# Refining a nanobody against an actinomycete cyclase

The target was a cyclase from Actinomycetes, possibly a single domain of it, with the sequence: MALPPGTSATVEISAPPGFVLDAIADVEKYPRWAHATAAVTVRSYEGDGWPDNVEFTVTGGPLKDTYTVDYDWDVNEDGTGAVTYALVSSELLSALDGRFDLRSRDEGRSTELTHSLSLDVTVPVLGLLKRRVERSLVTAFVEQLRTYVEARTRTRGQA

The starting binder was a nanobody (VHH) with the sequence: QVKLEESGGGLVQAGGSLRLSCAASERSFGIGDMAWFRQAPGAEREFVAVIIGIAQFKYYADSVKGRFTISRDNAKVTVYLQMNNLKREDTAVYFCAVEGLEYSSGGYTAEYYWGQGTQVTVSS

Predicted starting complex, target first:
């Protein structure tokens, strides 16, 4: 069942889905390329090493917060599928639900990535800015992810 | 300073098999990609195989698909290349590689760090 849409952005990434999925899963590297993210702590893992409960500190974007989410990895061997995350705790957020959809394009040489995000804040006055904040977070992340993954793909050779 | 130690090369007859190993001296590479490249005399270094991330996504050069298999140990510090049905054109120095990332104010540079290589020679 697809999550209700909040704000979403779709980008095409010139890399196989497995390359994109790996970058999404390697959350501890986010501070190196996801400019809003200052720190990441993986608090628990699923079997096979998938991050389960993760704490993020964000400072470089429209929100400054430290929050914890749980991930659900519904993905296939080829790197396609869906990744969802949901808020566990935060000072500023009362809800956060996010989703990545990865689809294969160009016979597996590229990936269509959709990032969807819906959030609510604990401070009512900020409610009017909710969608602008959502759009900023969604679009900046996927653009920075694309840049990061495509740079890595060139290093990995003629993928 | 990370060191990559390749092993398993040697002389083998066509149709035979070899298994290459590459161990990283430190776990600073994390769950990033580890790869095999090869270079025949007088040729440019060419991609052979890569194994990526938690899902262990595997990608192969067309010339080796179906004959070579890349894998990684549970600790994610050793990568292997199982080479079956070897052909004379597989003769090359095989290099293990690990992705290195450098971040700067203008972005980042992604480059492979290379081992010293191990010789594979396939005779008739």
């Amino acid at each position: 069942m697809a999550l209700p849409p909040g704000t979403s952005a779709t980008v095409e990434i010139s890399a196989p889905p497995g390359f994109v999925l790996d970058a999404i899963a390697d959350v501890e590297k986010y501070p190196r390329w996801a400019h809003a993210t200052a720190a990441v702590t993986v608090r628990s893992y699923e079997g096979d090493g998938w991050p389960d409960n993760v704490e993020f500190t964000v400072t470089g974007g429209p929100l400054k917060d430290t929050y914890t989410v749980d991930y659900d990895w519904d993905v296939n061997e080829d790197g396609t599928g869906a990744v969802t995350y949901a808020l566990v705790s935060s000072e500023l957020l009362s809800a956060l639900d996010g989703r990545f959809d990865l689809r294969s394009r160009d016979e597996g040489r590229s990936t269509e990535l959709t990032h969807s995000l819906s959030l609510d804040v604990t401070v009512p006055v900020l409610g009017l800015l909710k969608r602008r904040v959502e759009r900023s977070l969604v679009t900046a992340f996927v653009e920075q992810l694309r840049t990061y993954v495509e740079a890595r793909t060139r290093t990995r050779g003629q993928a | 300073q990370v060191k990559l130690e390749e092993s398993g090369g040697g002389l083998v007859q066509a149709g035979g098999s070899l298994r290459l190993s590459c161990a990283a001296s430190e776990r600073s590479f994390g769950i990033g990609d580890m790869a095999w490249f090869r270079q025949a005399p007088g040729a440019e270094r060419e991609f052979v195989a890569v194994i990526i991330g938690i899902a262990q996504f595997k990608y192969y050069a067309d010339s080796v698909k179906g004959r070579f298999t890349i894998s990684r140990d549970n600790a994610k510090v050793t990568v292997y290349l199982q080479m079956n049905n070897l052909k004379r054109e597989d003769t090359a120095v095989y290099f293990c590689a690990v992705e290195g990332l450098e971040y700067s104010s203008g972005g980042y540079t992604a480059e492979y760090y290379w081992g010293q290589g191990t010789q594979v020679t396939v005779s008739s």

Residues are numbered sequentially along each chain, not by an antibody convention. Every structure and every effect on binding described here was computed, and none was measured.

The site was largely helical. One stretch of the target presented G18, F19, the acidic D22 and, further along, R32 and W33. Another presented Y148, A151, T155 and the basic pair R152 and R156. Target W50 and a loop containing E77 and D78 also contributed.

Of the nanobody's binding loops, CDR2 began against target G18, F19, D22 and W50, while CDR3 reached R32 and the stretch from Y148 to R156. CDR1 met R152 and R156. Each variant was made from the best design so far, called the parent, and compared with it.

## 1. Y59F+L101I

With Y59F+L101I, the modelled interface deteriorated, and the starting design remained the parent. Binder Y59, in CDR2, had made no consistent contact, whereas L101, in CDR3, had rested against target Y148. The variant could not be placed reliably on the target. Removing a hydroxyl and moving a side-chain branch are both conservative changes, and it was unclear which mattered.

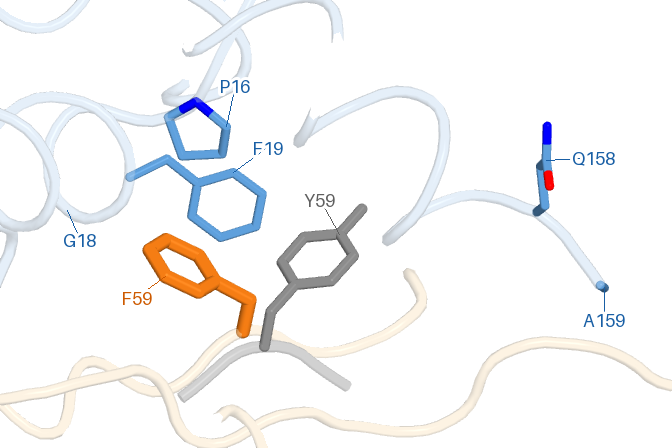
Y59F is shown with the old side chain in gray, the new one in orange, and target P16, G18, F19, Q158 and A159 in blue. In every panel, a dashed line is a polar contact in that particular model; a bond that most other predictions lack is treated as absent in the text.

## 2. F57L+Y108A

The pair F57L+Y108A also made the modelled interface deteriorate and was dropped. In the parent, F57 of CDR2 touched target G18 and D78, and Y108 of CDR3 lay against target Y148 and hydrogen-bonded to its backbone. No dependable binding arrangement emerged for the variant. Loss of aromatic surface was a plausible cause, although it could not be assigned to either position.

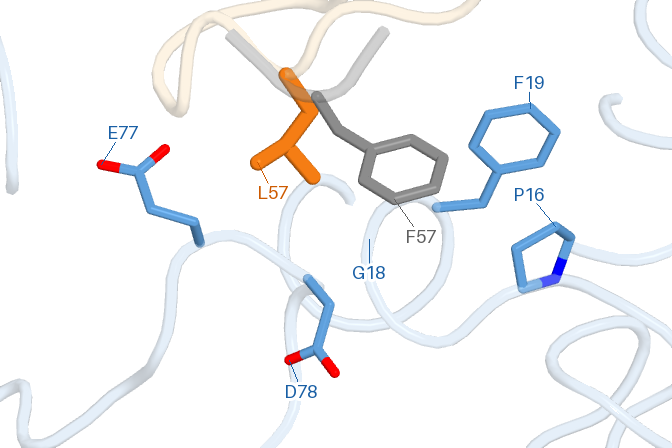
F57L is shown with target P16, G18, F19, E77 and D78.

## 3. D33L+Y108F

When D33L+Y108F was introduced, the modelled interface improved, and this variant became the parent. In CDR1, D33 had formed salt bridges with target R152 and R156, whereas leucine leaned on target F19. Binder F108 lacked the tyrosine's hydrogen bond but settled among target W33, Y148 and A151.

Elsewhere, binder I52 lost contact with target R156, binder I54 left target G49, and binder E99 lost its salt bridge to R156. The new nonpolar packing apparently outweighed these losses, though neither replacement was tested alone.

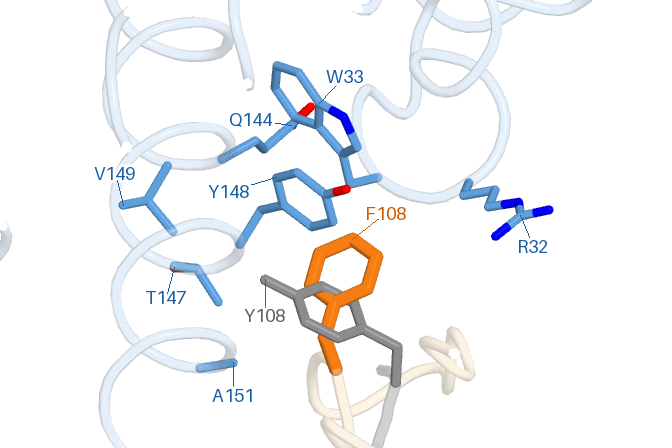
Y108F is shown with target residues including W33, T147, Y148 and A151.

## 4. A110F

The CDR3 replacement A110F improved the modelled interface and was carried forward. The parent's alanine only grazed target A151 and R152, but phenylalanine lay against Y148, A151, R152 and T155. Binder L101 also gained contact with target R32, and binder Y112 with target R156. Residues three or four apart share one face of a helix, and the ring probably helped by covering a face that a methyl group could scarcely reach.

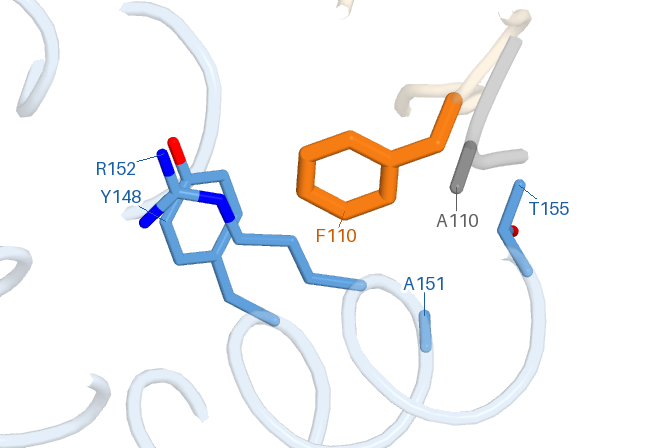
A110F is shown with target Y148, A151, R152 and T155.

## 5. Y59D+F110G

Combining Y59D+F110G caused the modelled interface to deteriorate sharply, so the parent was retained. By this stage binder Y59 lay against target P16, G18 and F19 and hydrogen-bonded to the G18 backbone, while binder F110 covered the helix around target A151. The variant had no credible placement. Aspartate brought a charge to a nonpolar patch and glycine removed a side chain altogether, and either could have been responsible.

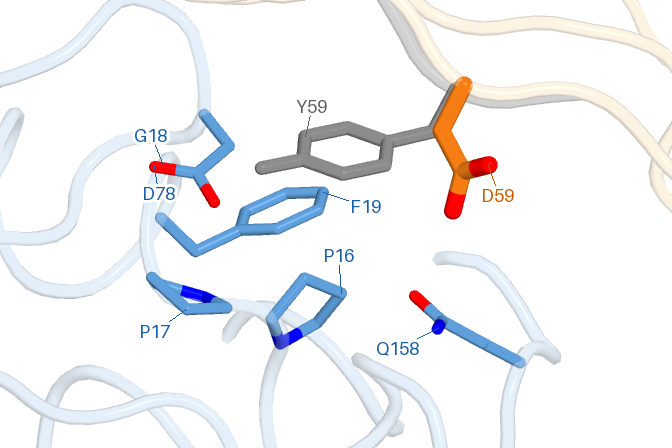
Y59D is overlaid on the parent's pose, with target residues including P16, G18 and F19.

## 6. L33R+Y103P+F110L

The triple replacement L33R+Y103P+F110L produced a large deterioration of the modelled interface and was discarded. Binder L33 had touched target R156 in this parent. Arginine reached target F19 and R152 and hydrogen-bonded to the R152 backbone, but brought like charges close together.

In CDR3, proline barely reached target R32, on which Y103 had rested, and L110 kept target A151, R152 and T155 but lost Y148. Binder F57 and Y59 also lost their packing against target E77 and G18, respectively. Repulsion and reduced packing may both have contributed.

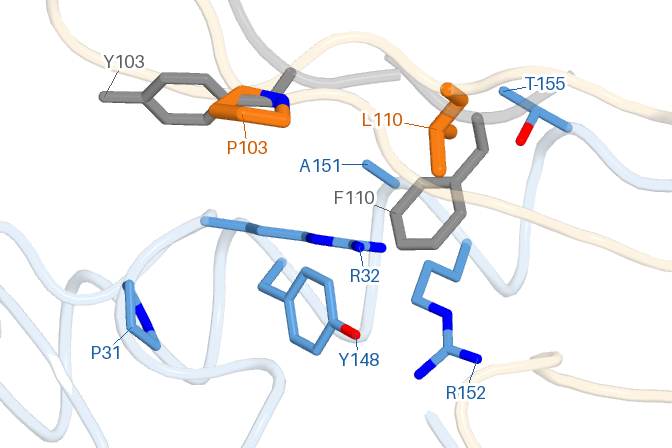
F110L and Y103P are shown with target residues including R32, Y148, A151 and R152.

## 7. F57I

After F57I, the modelled interface deteriorated, and phenylalanine stayed. Its ring had contacted target G18, L21, E77 and G79, while the smaller, branched isoleucine reached only G18 and L21. The contacts around target E77 may have mattered with CDR2 as it stood in this parent, but their loss alone did not establish the cause.

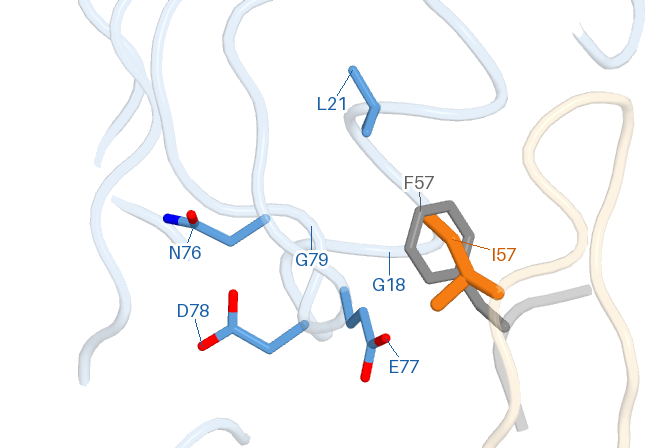
F57I is shown with target G18, L21 and N76 through G79.

## 8. G53R

The CDR2 replacement G53R led the modelled interface to deteriorate and was not kept. Glycine had only brushed target D22. Arginine formed a salt bridge with target D26, and the neighbouring binder I54 gained contact with target A25. These apparent gains did not explain the result, although the loop may have benefited from glycine's backbone freedom.

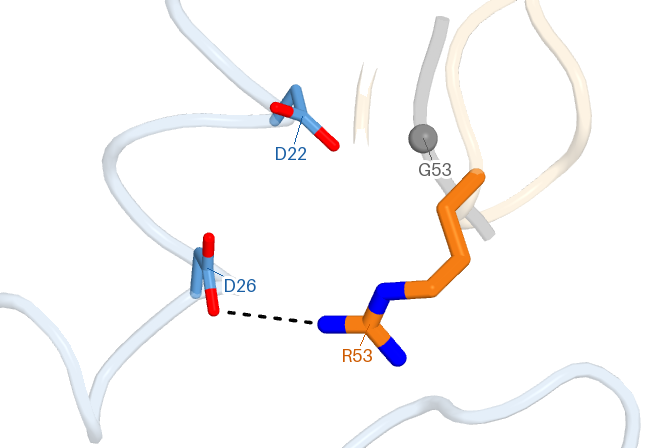
G53R is shown with target D22 and D26.

## 9. E99S

With E99S in CDR3, the modelled interface deteriorated severely, and the parent stood. In that parent, the glutamate lay against target R152 and formed salt bridges with R152 and R156. With the short, neutral serine, the binder could not be positioned with confidence. Because this replacement was made alone, it suggested that the glutamate's charge, reach or both were important opposite the target's arginines.

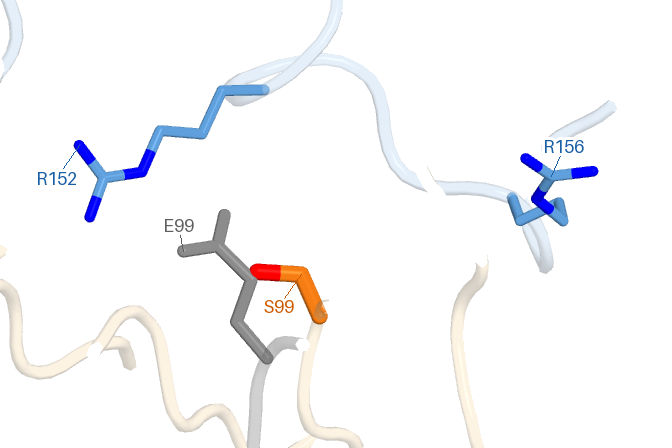
E99S is shown with target R152 and R156.

## 10. Y59V+L101Y

The variant Y59V+L101Y showed a marked deterioration of the modelled interface and was set aside. Valine merely skimmed target F19, giving up the tyrosine's packing and its hydrogen bond to target G18. Binder F57 also lost target L21, E77 and G79.

Where binder L101 had rested on target R32 and Y148, tyrosine touched K29 and R32 and hydrogen-bonded to Y148. Binder I54 gained contacts with target A25 and D26 and a backbone hydrogen bond to D22. The losses around binder position 59 offered the likelier explanation, but a cost from L101Y could not be excluded.

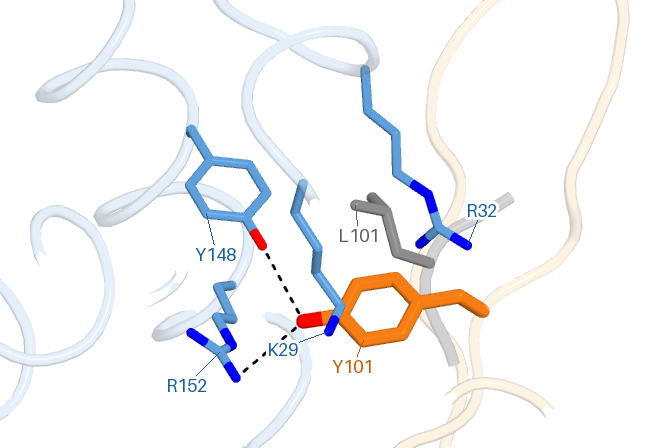
L101Y is shown with target K29, R32, Y148 and R152.

## 11. L33W

On introducing L33W, the modelled interface deteriorated, so leucine was retained. Leucine had touched target R156, and tryptophan reached both F19 and R156, but binder L101 lost its contact with target R32. The bulky indole may have shifted the fit of the neighbouring loop, trading a local gain for a loss elsewhere.

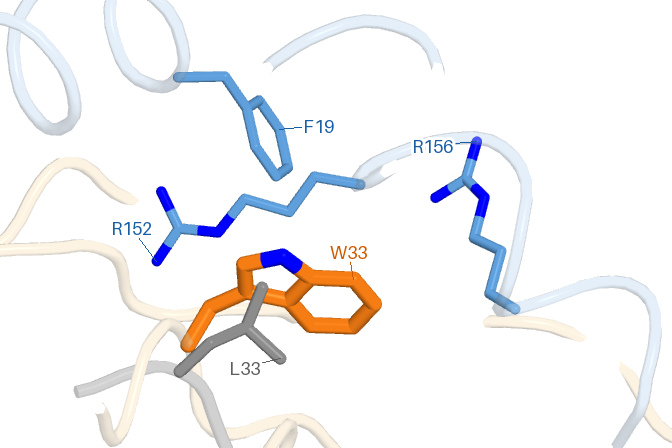
Binder replacement L33W is shown with target F19, R152 and R156.

## 12. I52L+K58A

Together, the CDR2 replacements I52L+K58A improved the modelled interface, giving a new parent. Isoleucine had contacted only target F19, whereas leucine reached G18, F19 and D22. Binder position 58 made no lasting contact as either lysine or alanine.

Binder I54 gained a backbone hydrogen bond to target D22 and contact with A25, and binder L33 reached target R152, although binder Y59 lost its packing against G18. Leucine's different branching may have seated the loop better, but an indirect effect of K58A remained possible.

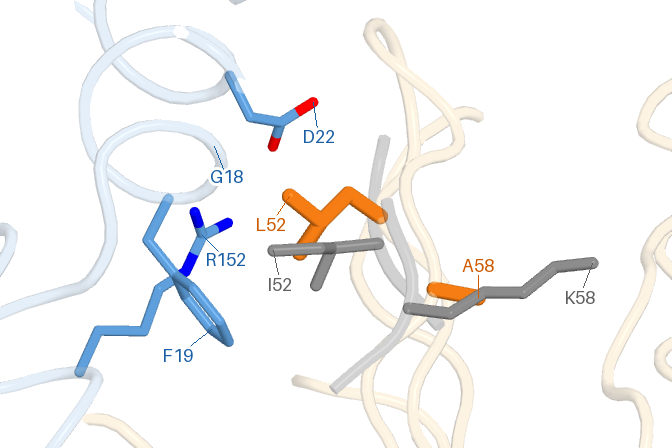
I52L and K58A are shown with target G18, F19, D22 and R152.

## 13. F57A+Y112R

With F57A+Y112R, the modelled interface deteriorated greatly, and neither replacement was kept. Alanine retained none of the phenylalanine's contacts with target G18, L21, E77 and G79. In CDR3, Y112 had rested on target R156, whereas arginine touched T155 and hydrogen-bonded to the backbones of T155 and Q158. Binder V50 gained contact with target R156. The new interactions seemingly failed to compensate for the loss of one or both rings.

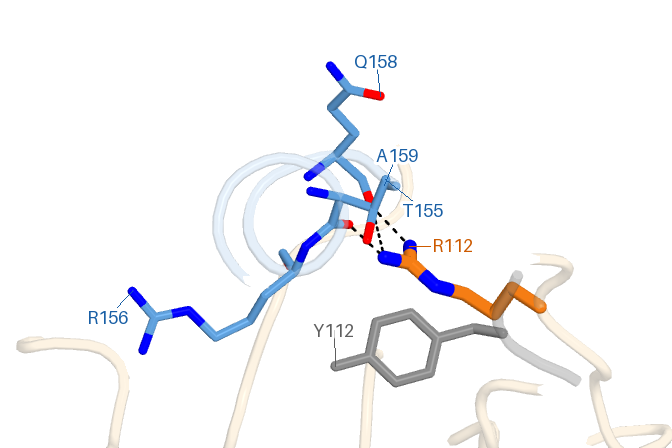
Y112R is shown with target T155, R156, Q158 and A159.

## 14. L33Y

The replacement L33Y left the modelled interface essentially unchanged, and the parent kept leucine. Tyrosine preserved the contacts with target F19 and R152 and added R156, while binder L52 lost target G18. The gain and loss may have cancelled. An aromatic ring was therefore tolerated here, but offered no evident advantage.

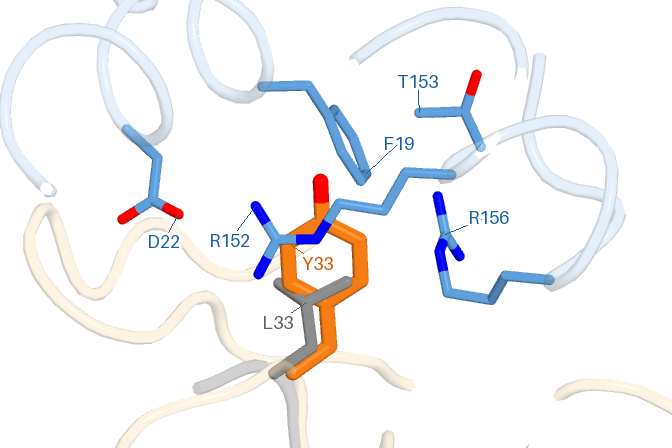
L33Y is shown with target residues including F19, R152 and R156.

## 15. L52K

Following L52K, the modelled interface deteriorated steeply, and the variant was rejected. Leucine had nestled against target G18, F19 and D22, but lysine yielded no trustworthy arrangement of the complex. Although the acidic D22 was nearby, this position probably required nonpolar packing against F19, where burying a charge would be costly.

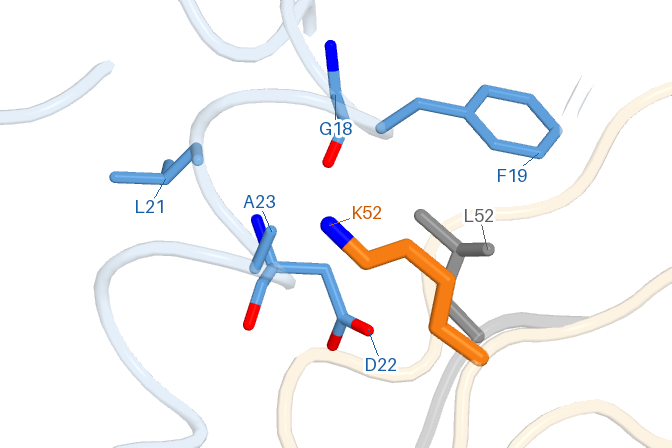
L52K is overlaid on the parent's pose, with target residues including G18, F19 and D22.

## 16. F57I

Made again, now in the parent carrying I52L+K58A, F57I improved the modelled interface and was adopted. Isoleucine kept contact with target G18 but gave up L21, E77 and G79. Meanwhile, binder G53 gained a backbone hydrogen bond to target D22, and binder Y59 regained its packing against G18.

Variant 7 had shown neither gain and had gone the opposite way. The benefit thus seemed to come from how the rest of CDR2 settled, illustrating that a replacement's effect can depend on its neighbours.

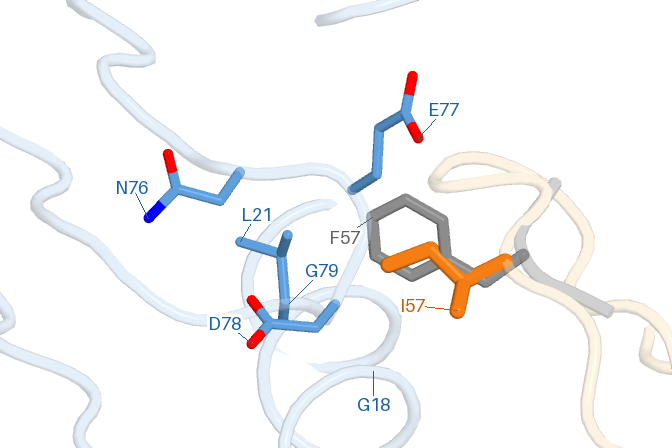
F57I is shown with target residues including G18, L21, E77 and G79.

## 17. G32N+A55S+Y103T

With G32N+A55S+Y103T, the modelled interface improved, and all three replacements were kept. In CDR2, serine preserved alanine's contact with target W50 and its backbone hydrogen bond to D22, and added a side-chain hydrogen bond to D22. In CDR1, asparagine lightly touched target K29, where glycine had made no regular contact. Binder T103 rested on target R32, as tyrosine had.

Binder L101 gained a backbone hydrogen bond to target R32, while binder L52 lost target G18 and binder G53 lost its bond to D22. The serine hydroxyl was a plausible contributor, but its effect was not isolated.

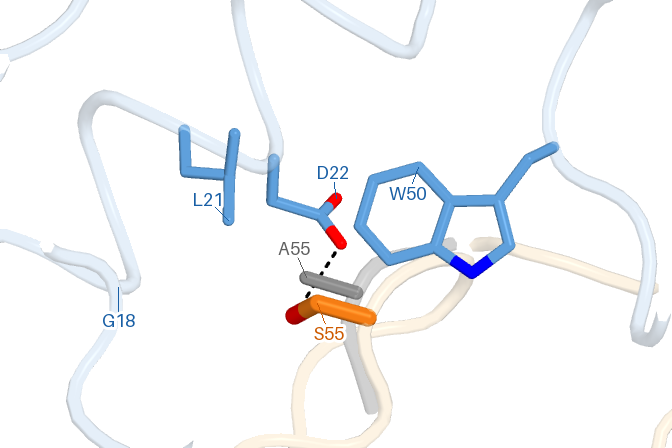
A55S is shown with target G18, L21, D22 and W50.

## The resulting design

Variant 17 was the best design overall, with a confidently predicted interface that was greatly improved over the start. It carried G32N+D33L+I52L+A55S+F57I+K58A+Y103T+Y108F+A110F.

Its sequence was: QVKLEESGGGLVQAGGSLRLSCAASERSFGINLMAWFRQAPGAEREFVAVILGISQIAYYADSVKGRFTISRDNAKVTVYLQMNNLKREDTAVYFCAVEGLETSSGGFTFEYYWGQGTQVTVSS

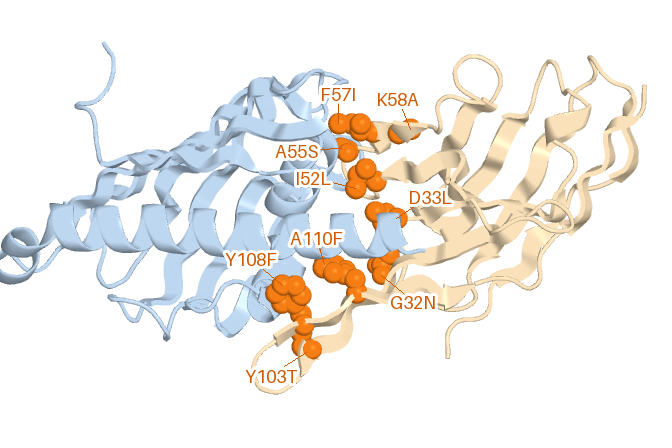
The whole final complex is shown with the target in pale blue, the binder in pale orange and side chains differing from the start as orange spheres.

## What this target wants from a binder

Along the target helix bearing Y148 and A151, the predictions favored aromatic side chains at binder positions 108 and 110, with the clearest evidence for F110. They also favored glutamate at binder position 99, opposite target R152. Binder position 33 did not need an acid: leucine and tyrosine served about equally between target F19 and R152.

Around target G18 and F19, the favored binder had leucine at 52, tyrosine at 59 and a hydrophobic residue at 57 whose best shape depended on its neighbours. Target D22 was met by hydrogen bonds from the CDR2 backbone and binder S55. Binder L101 spanned target R32 and Y148, and binder Y112 covered target R156. Several of these preferences rested only on combined replacements.

The predictions disfavored lysine at binder position 52, arginine at 53, serine at 99 and tryptophan at 33. They also disfavored combinations that put arginine beside target R152 or cut the rings at 57, 59, 108 or 110 down to small side chains. Overall, they favored well-fitted nonpolar packing around a retained salt bridge, with each new contact weighed against what it displaced.